Scientist: The target is the protein component of ribonuclease P from Zavarzinella: MPRFRPYEHLRRAADFQAVYDRRRSAANGILVVYARENGMAYSRVGLSVSKKFGSAVRRNRIRRLLREAYRLSKEELPTGYDFVLVPRPRDDYALGDIRESLGKLVKQAVKKIEKDAQEPKPAEEPT

The starting binder is a nanobody: QVQLQESGGGLVQAGGSLRLSCAASGNISGIFASGWYRQAPGKERELVAGISRSGNTNYADSVKGRFTISRDNAKNTVYLQMNSLKPEDTAVYYCAVYKRPGSVWGRLYEYWGQGTQVTVSS

This is the structural model for those sequences.
């Protein structure tokens, strides 16, 4: 049974910011996935749930659903990445739809990162 | 099939600096991440710093701002610059390298060095 261990959670604001600063993401009508290579043997995931979802209870329910989707999917997902999951506001969420979106969007975001590794990077800083 | 040679450990006074090196040889294609781990007596091995193929880094909270991981691709060598050392940093430091042959979804292979002792006296 897949487990979602505490060390696999992205919690610090600076770590979220590092993922956003990588500027590699994919999105659909359900979810936005941001990704960054993390230099570790395992992946971490952070959740960013907007206050516009309503009460703390409602936001916590959405967080639990996202965690469950990740836990059930993680063996099929690549390792060595920090992910930030941003759910889009919707009236309802089905676990299966979240899992399908998560799998597709992670693959898309990681593919962009892998493409960067195969291409020459800009070598100079702006002055 | 990857050999890792660590160097640069030793005894240092608190507040001092050390630079660890980890030279990789053998079949080094396909490495997606490299890092430094440490293990103090009676404790579990813990991540100190990691660096991805693209240069993205990650640090344990206890070393942020004091330690810097870097890589020289021409020499296939990863460095850990350790500044402002504390007695709590005393441990055996291990280099690790991670490969995924074929694709990012392939099986993870881990390679480890023998370890180098770092001792920080007060």
């Amino acid at each position: 049974m897949p487990r979602f261990r505490p060390y696999e959670h992205l919690r610090r604001a600076a770590d979220f910011q590092a993922v956003y600063d990588r500027r590699r993401s994919a999105a659909n009508g359900i979810l936005v996935v941001y990704a960054r290579e993390n230099g570790m043997a395992y992946s971490r995931v952070g959740l960013s749930v907007s206050k516009k979802f309503g009460s703390a209870v409602r936001r916590n329910r959405i967080r639990r659903l996202l965690r469950e989707a990740y836990r059930l999917s993680k063996e099929e997902l690549p390792t060595g990445y920090d992910f930030v999951l941003v759910p889009r506001p919707r009236d309802d969420y089905a676990l299966g739809d979240i899992r399908e979106s998560l799998g597709k969007l992670v693959k898309q975001a990681v593919k962009k990162i892998e493409k960067d590794a195969q291409e020459p990077k800009p070598a100079e800083e702006p002055t | 099939q990857v050999q890792l040679q660590e160097s640069g450990g030793g005894l240092v006074q608190a507040g001092g600096s050390l630079r660890l090196s980890c030279a990789a040889s053998g079949n080094i294609s396909g490495i997606f991440a490299s890092g430094w781990y440490r293990q103090a007596p009676g404790k579990e091995r813990e991540l100190v710093a990691g660096i991805s193929r693209s240069g993205n880094t990650n640090y344990a909270d206890s070393v942020k701002g004091r330690f810097t991981i870097s890589r020289d691709n021409a020499k296939n060598t990863v460095y850990l610059q350790m500044n402002s050392l504390k007695p709590e940093d005393t441990a055996v430091y291990y280099c690790a390298v991670y490969k995924r042959p074929g694709s990012v979804w392939g099986r993870l292979y881990e390679y480890w060095g023998q370890g180098t002792q770092v001792t920080v006296s007060s």

Numbering each chain sequentially, how does it sit?

Colleague: Its CDR2 meets target Arg36, Glu37 and Met40, while CDR3 reaches target Ala41, Pro78, Thr79 and the helix bearing Glu114. All structures and outcomes here are computed predictions, untested by experiment.

Scientist: The first binder replacement is serine 52 to asparagine. The serine grazes target Glu37 and Gly39. Does this hurt binding?

Colleague: Yes, predicted binding suffers, so the starting design remains the parent sequence. No reliable pose emerges; perhaps the larger side chain lacks room.

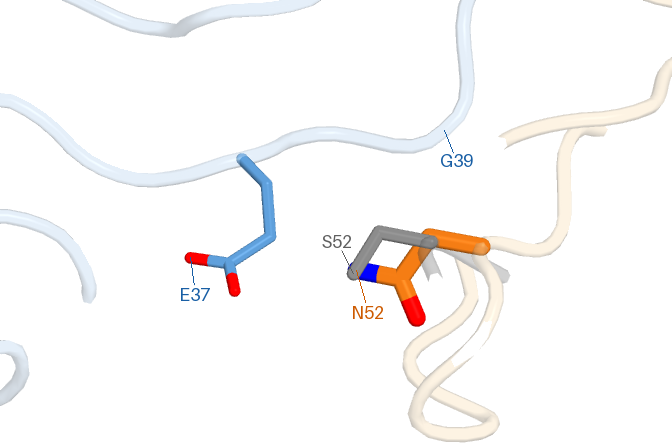
Serine 52 to asparagine, old side chain gray and new orange, with target Glu37 and Gly39 in blue. In every panel, a dashed line is a polar contact in that particular model; a bond that most other predictions lack is treated as absent in the text.

Scientist: Take glycine 50 to leucine with asparagine 58 to phenylalanine. The glycine brushes target Gly39, and the asparagine rests on target Met40. Does this variant hold on more tightly?

Colleague: Seemingly not; its modelled grip loosens, and both are dropped. Its placement is uncertain, but either bulky group might crowd the target loop.

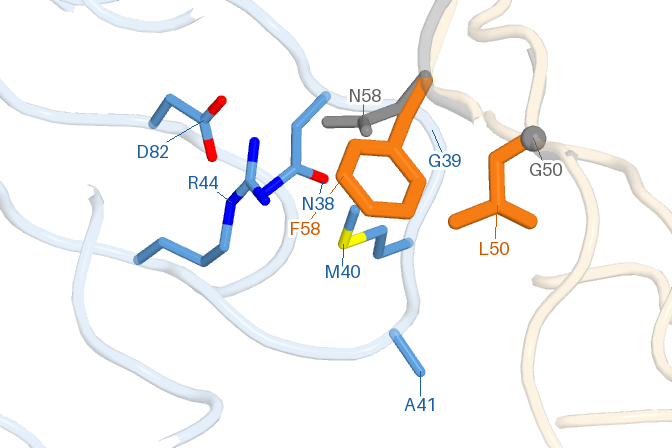
Glycine 50 to leucine and asparagine 58 to phenylalanine, overlaid on the parent pose, with target Gly39 and Met40.

Scientist: Next come serine 52 to threonine and asparagine 56 to threonine. That asparagine touches target Arg36 and hydrogen-bonds to the target's Glu37 backbone. Does the pair enhance binding?

Colleague: No, it reduces predicted binding and is discarded. Without a dependable pose, poor fit of the branched side chains is only a guess.

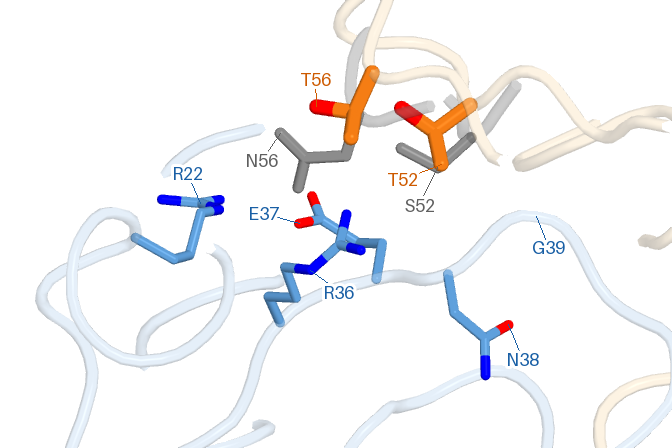
Serine 52 and asparagine 56 to threonine, with target Arg36, Glu37 and Gly39.

Scientist: Consider tyrosine 98 to phenylalanine with glycine 106 to tyrosine. Tyr98 lies against target Ala41, while Gly106 has no lasting contact. Should this keep, gain or lose binding?

Colleague: It is predicted to gain, and becomes the parent sequence. Binder Phe98 contacts target Met40 and Ala41, and binder Phe32 picks up target Tyr81. Shedding the hydroxyl may suit the nonpolar patch, though binder Tyr106 could contribute even without a steady partner.

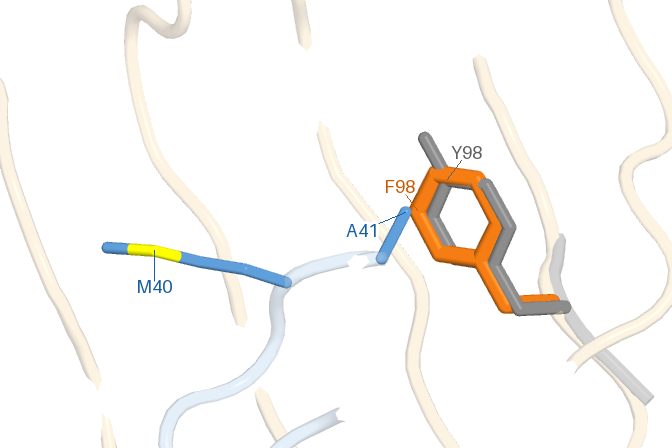
Tyrosine 98 to phenylalanine, with target Met40 and Ala41.

Scientist: Binder Ser54 hydrogen-bonds to target Glu37. Does serine 54 to lysine hurt binding?

Colleague: Yes, computed binding weakens, so serine stays. The pose is unresolved. Despite its complementary charge, lysine probably cannot reproduce a short hydroxyl's bond to the glutamate.

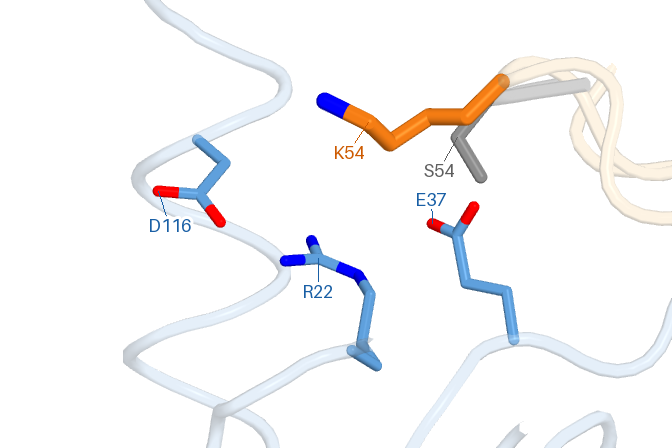
Serine 54 to lysine, with target Arg22, Glu37 and Asp116.

Scientist: Binder Asn56 still meets target Arg36 and the Glu37 backbone. Does asparagine 56 to tyrosine tighten the hold?

Colleague: In the prediction, yes, and it is carried forward. The ring lies against target Arg22 and Arg36, and aromatic packing on these flat, positive groups plausibly outweighs the lost backbone bond. Binder Glu44 also gains a salt bridge to target Arg5.

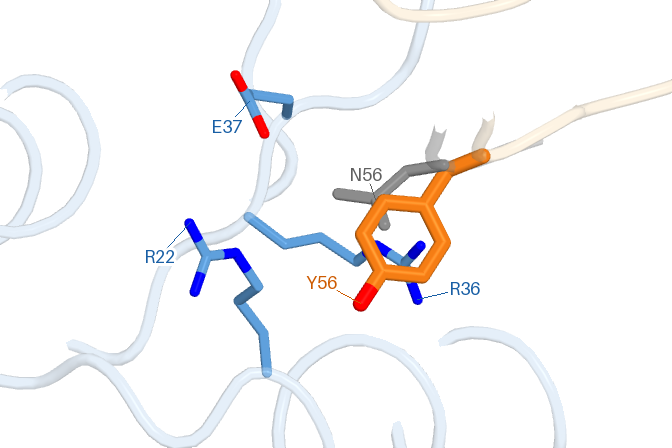
Asparagine 56 to tyrosine, with target Arg22, Arg36 and Glu37.

Scientist: This step pairs glycine 50 to glutamate, beside target Gly39, with arginine 100 to tyrosine. The arginine hydrogen-bonds to the target's Thr79 backbone. Is binding enhanced?

Colleague: No, predicted binding falls sharply, and neither is kept. No clear pose forms. Crowding at binder position 50 or losing the arginine's bond could be responsible.

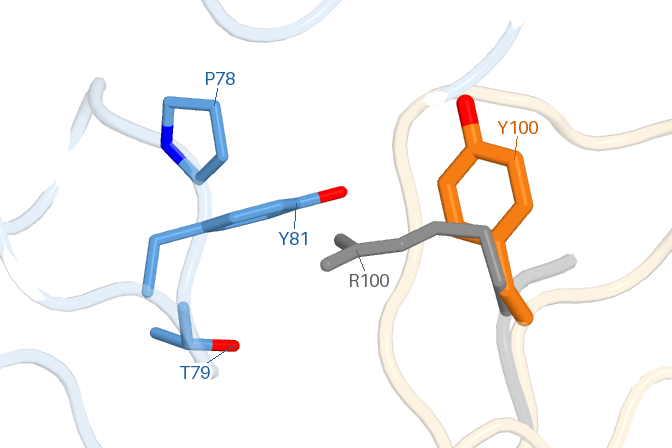
Arginine 100 to tyrosine, overlaid on the parent pose, with target Pro78, Thr79 and Tyr81.

Scientist: What about tyrosine 56 to tryptophan with asparagine 58 to glutamine? The tyrosine covers target Arg22 and Arg36; the asparagine touches target Met40 and hydrogen-bonds to target Arg44 and the Asn38 backbone. Is binding kept, gained or lost?

Colleague: A large loss is expected, so the parent sequence stands. The variant cannot be placed reliably. Both side chains grow, and either might overshoot a close fit.

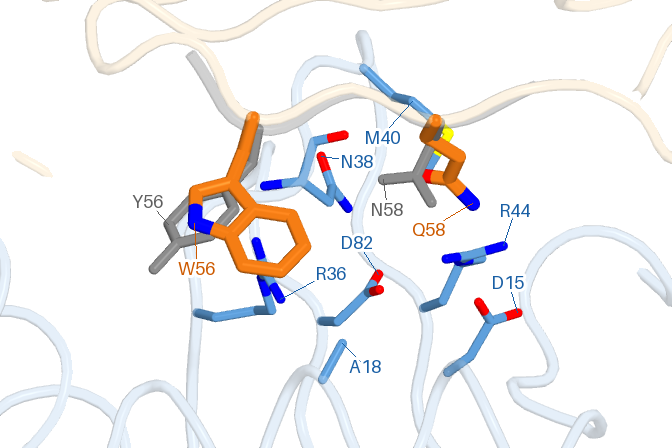
Tyrosine 56 to tryptophan and asparagine 58 to glutamine, overlaid on the parent pose, with target Arg36, Asn38, Met40 and Arg44.

Scientist: Now take glycine 50 to serine, by target Gly39, with leucine 108 to glutamate. The leucine leans on target Thr79. Does this hurt?

Colleague: Yes, modelled binding suffers badly, and both are dropped. With no settled pose, I can only suspect tight space at binder position 50 or the cost of burying charge at 108.

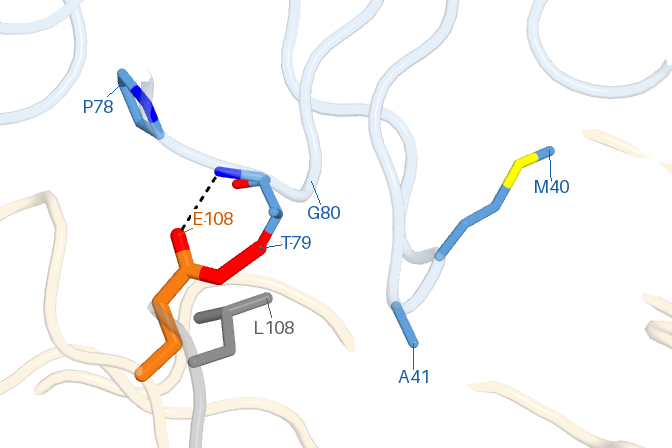
Leucine 108 to glutamate, with target Ala41 and Thr79.

Scientist: Binder Tyr56 rests on target Arg22 and Arg36. Does tyrosine 56 to glutamine hold on more tightly?

Colleague: Seemingly not; the predicted grip loosens, and tyrosine stays. Glutamine hydrogen-bonds to target Arg36 but gives up the packing, suggesting that the ring's broad face is worth more than that bond.

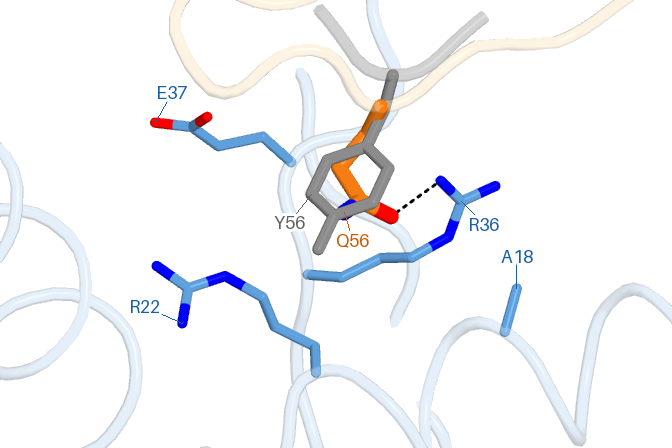
Tyrosine 56 to glutamine, with target Arg22 and Arg36.

Scientist: Next are serine 54 to threonine and leucine 108 to tyrosine. The serine bonds to target Glu37, and the leucine contacts target Thr79. Do they enhance binding?

Colleague: Yes, computed binding improves, and both join the parent sequence. Threonine keeps the bond and adds target Ala117, while tyrosine spans target Ala41 and Thr79. Extra packing may explain it, but the pose also shifts, and neither replacement can be credited alone.

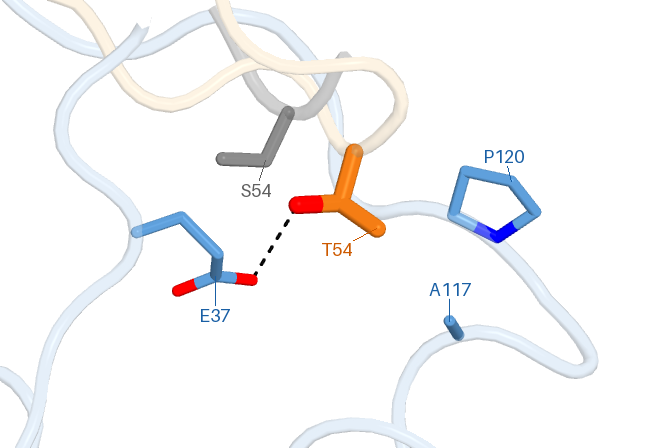
Serine 54 to threonine, with target Glu37 and Ala117.

Scientist: Consider threonine 57 to aspartate with asparagine 58 to tryptophan. The threonine's backbone bonds to target Arg36; the asparagine now only skims target Asn38, Met40 and Arg44. Should binding hold, rise or fall?

Colleague: It is expected to fall steeply, so neither stays. Tryptophan settles on target Met40, but aspartate scarcely reaches target Arg36, and binder Phe32 leaves target Ala41. The new packing apparently cannot repay those losses.

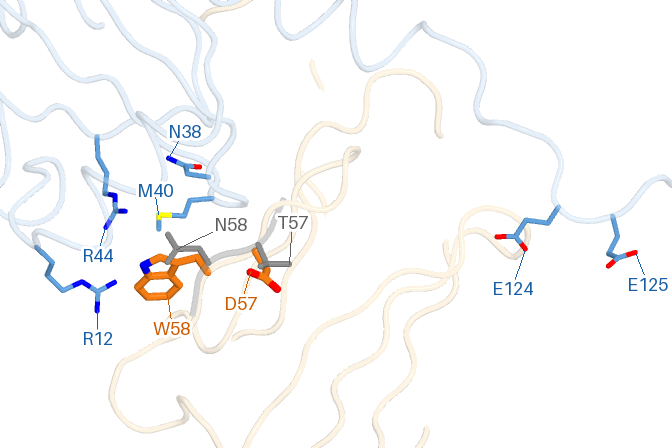
Threonine 57 to aspartate and asparagine 58 to tryptophan, with target Asn38, Met40 and Arg44.

Scientist: In CDR1 come glycine 30 to arginine and phenylalanine 32 to tyrosine. The glycine has no stable partner; the phenylalanine sits against target Ala41, Thr79 and Gly80. Does this hurt binding?

Colleague: No, it is predicted to help, and both are kept. Tyrosine retains the packing and adds hydrogen bonds to target Thr79 and the Ala41 backbone. Its hydroxyl is a plausible reason, though the arginine, also without a stable partner, might act indirectly.

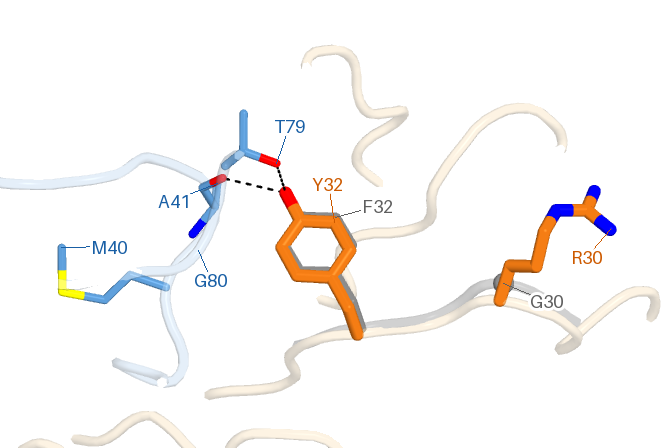
Glycine 30 to arginine and phenylalanine 32 to tyrosine, with target Ala41, Thr79 and Gly80.

Scientist: Take threonine 54 to valine with arginine 100 to tyrosine. The threonine bonds to target Glu37 and touches target Ala117; the arginine bonds to target Thr79's backbone and side chain. Is the hold tighter?

Colleague: Seemingly not; the modelled grip loosens greatly, and the parent sequence stands. Valine touches both of threonine's partners but cannot hydrogen-bond, tyrosine keeps only the backbone bond, and binder Trp105 loses a bond to target Thr79. These polar losses probably add up.

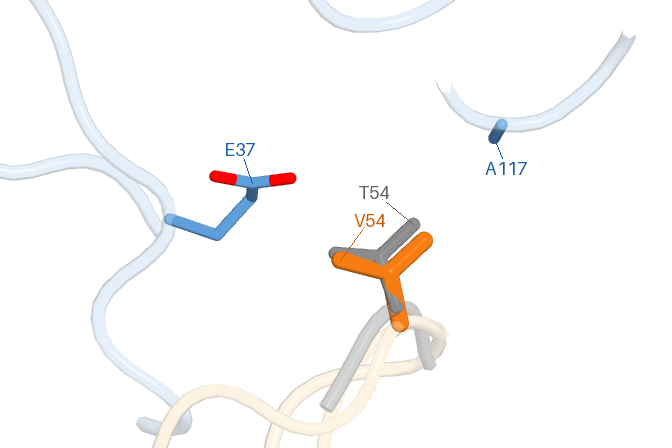
Threonine 54 to valine, with target Glu37 and Ala117.

Scientist: Proline 101 to serine and valine 104 to threonine change residues that now lack steady target contact. Do they enhance binding?

Colleague: Yes, predicted binding improves, and both carry forward. Neither new residue engages the target, so their own contacts don't explain it. Binder Tyr106 moves from target Glu76 to Lys74 and Thr79, perhaps because CDR3 settles differently.

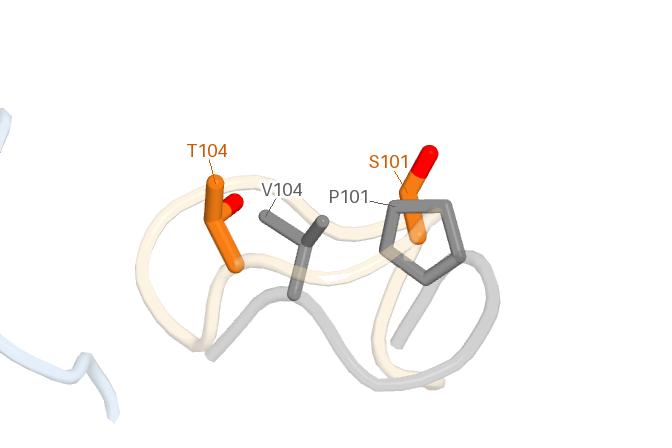
Proline 101 to serine and valine 104 to threonine, with no target residue near enough to draw.

Scientist: What of isoleucine 51 to asparagine with tyrosine 56 to phenylalanine? The isoleucine grazes target Gly39; the tyrosine covers target Arg22, Arg36 and Glu37. Is binding kept, gained or lost?

Colleague: A large loss is predicted, and both are dropped. Asparagine still grazes target Gly39, phenylalanine loses target Arg36, and binder Trp105 and Tyr106 surrender contacts. The missing hydroxyl may matter, or replacing a usually buried isoleucine may unsettle CDR2.

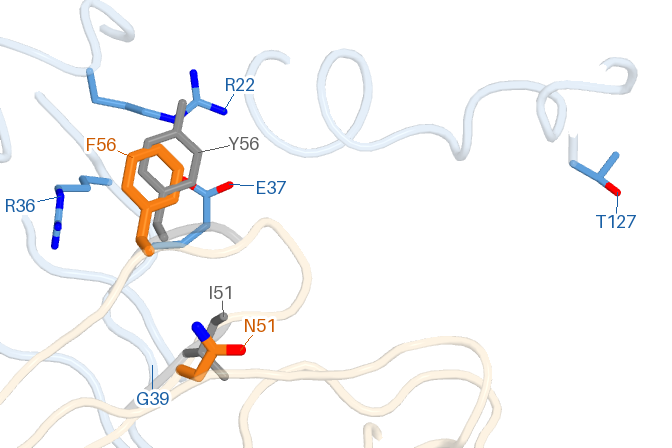
Isoleucine 51 to asparagine and tyrosine 56 to phenylalanine, with target Arg22, Arg36, Glu37 and Gly39.

Scientist: Which design comes out best?

Colleague: The current parent sequence, with a confidently modelled interface and far better predicted binding than the start: QVQLQESGGGLVQAGGSLRLSCAASGNISRIYASGWYRQAPGKERELVAGISRTGYTNYADSVKGRFTISRDNAKNTVYLQMNSLKPEDTAVYYCAVFKRSGSTWYRYYEYWGQGTQVTVSS

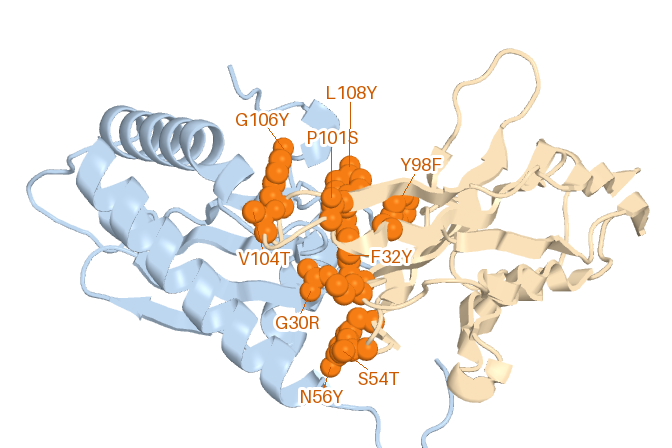
The final complex, target pale blue and binder pale orange, with side chains that differ from the start as orange spheres.

Scientist: What does this target want from a binder?

Colleague: The predictions favor aromatic packing supported by hydrogen bonds. In the binder's CDR2, that means tyrosine at 56 against target Arg22 and Arg36, a small hydroxyl side chain at 54 for target Glu37, and arginine at 53 pairing with target Glu114. Binder Tyr32, Phe98 and Tyr108 gather around target Ala41. Binder Tyr32, Arg100 and the Trp105 backbone hydrogen-bond to target Thr79, with binder Tyr106 packed alongside.

They disfavor asparagine at binder position 52, lysine at 54 and glutamine at 56. Variants that enlarge binder Gly50 or Asn58, replace Ile51 or Arg100, or put an acid at 57 or 108 also fare worse, though always in pairs of replacements, so individual blame remains uncertain.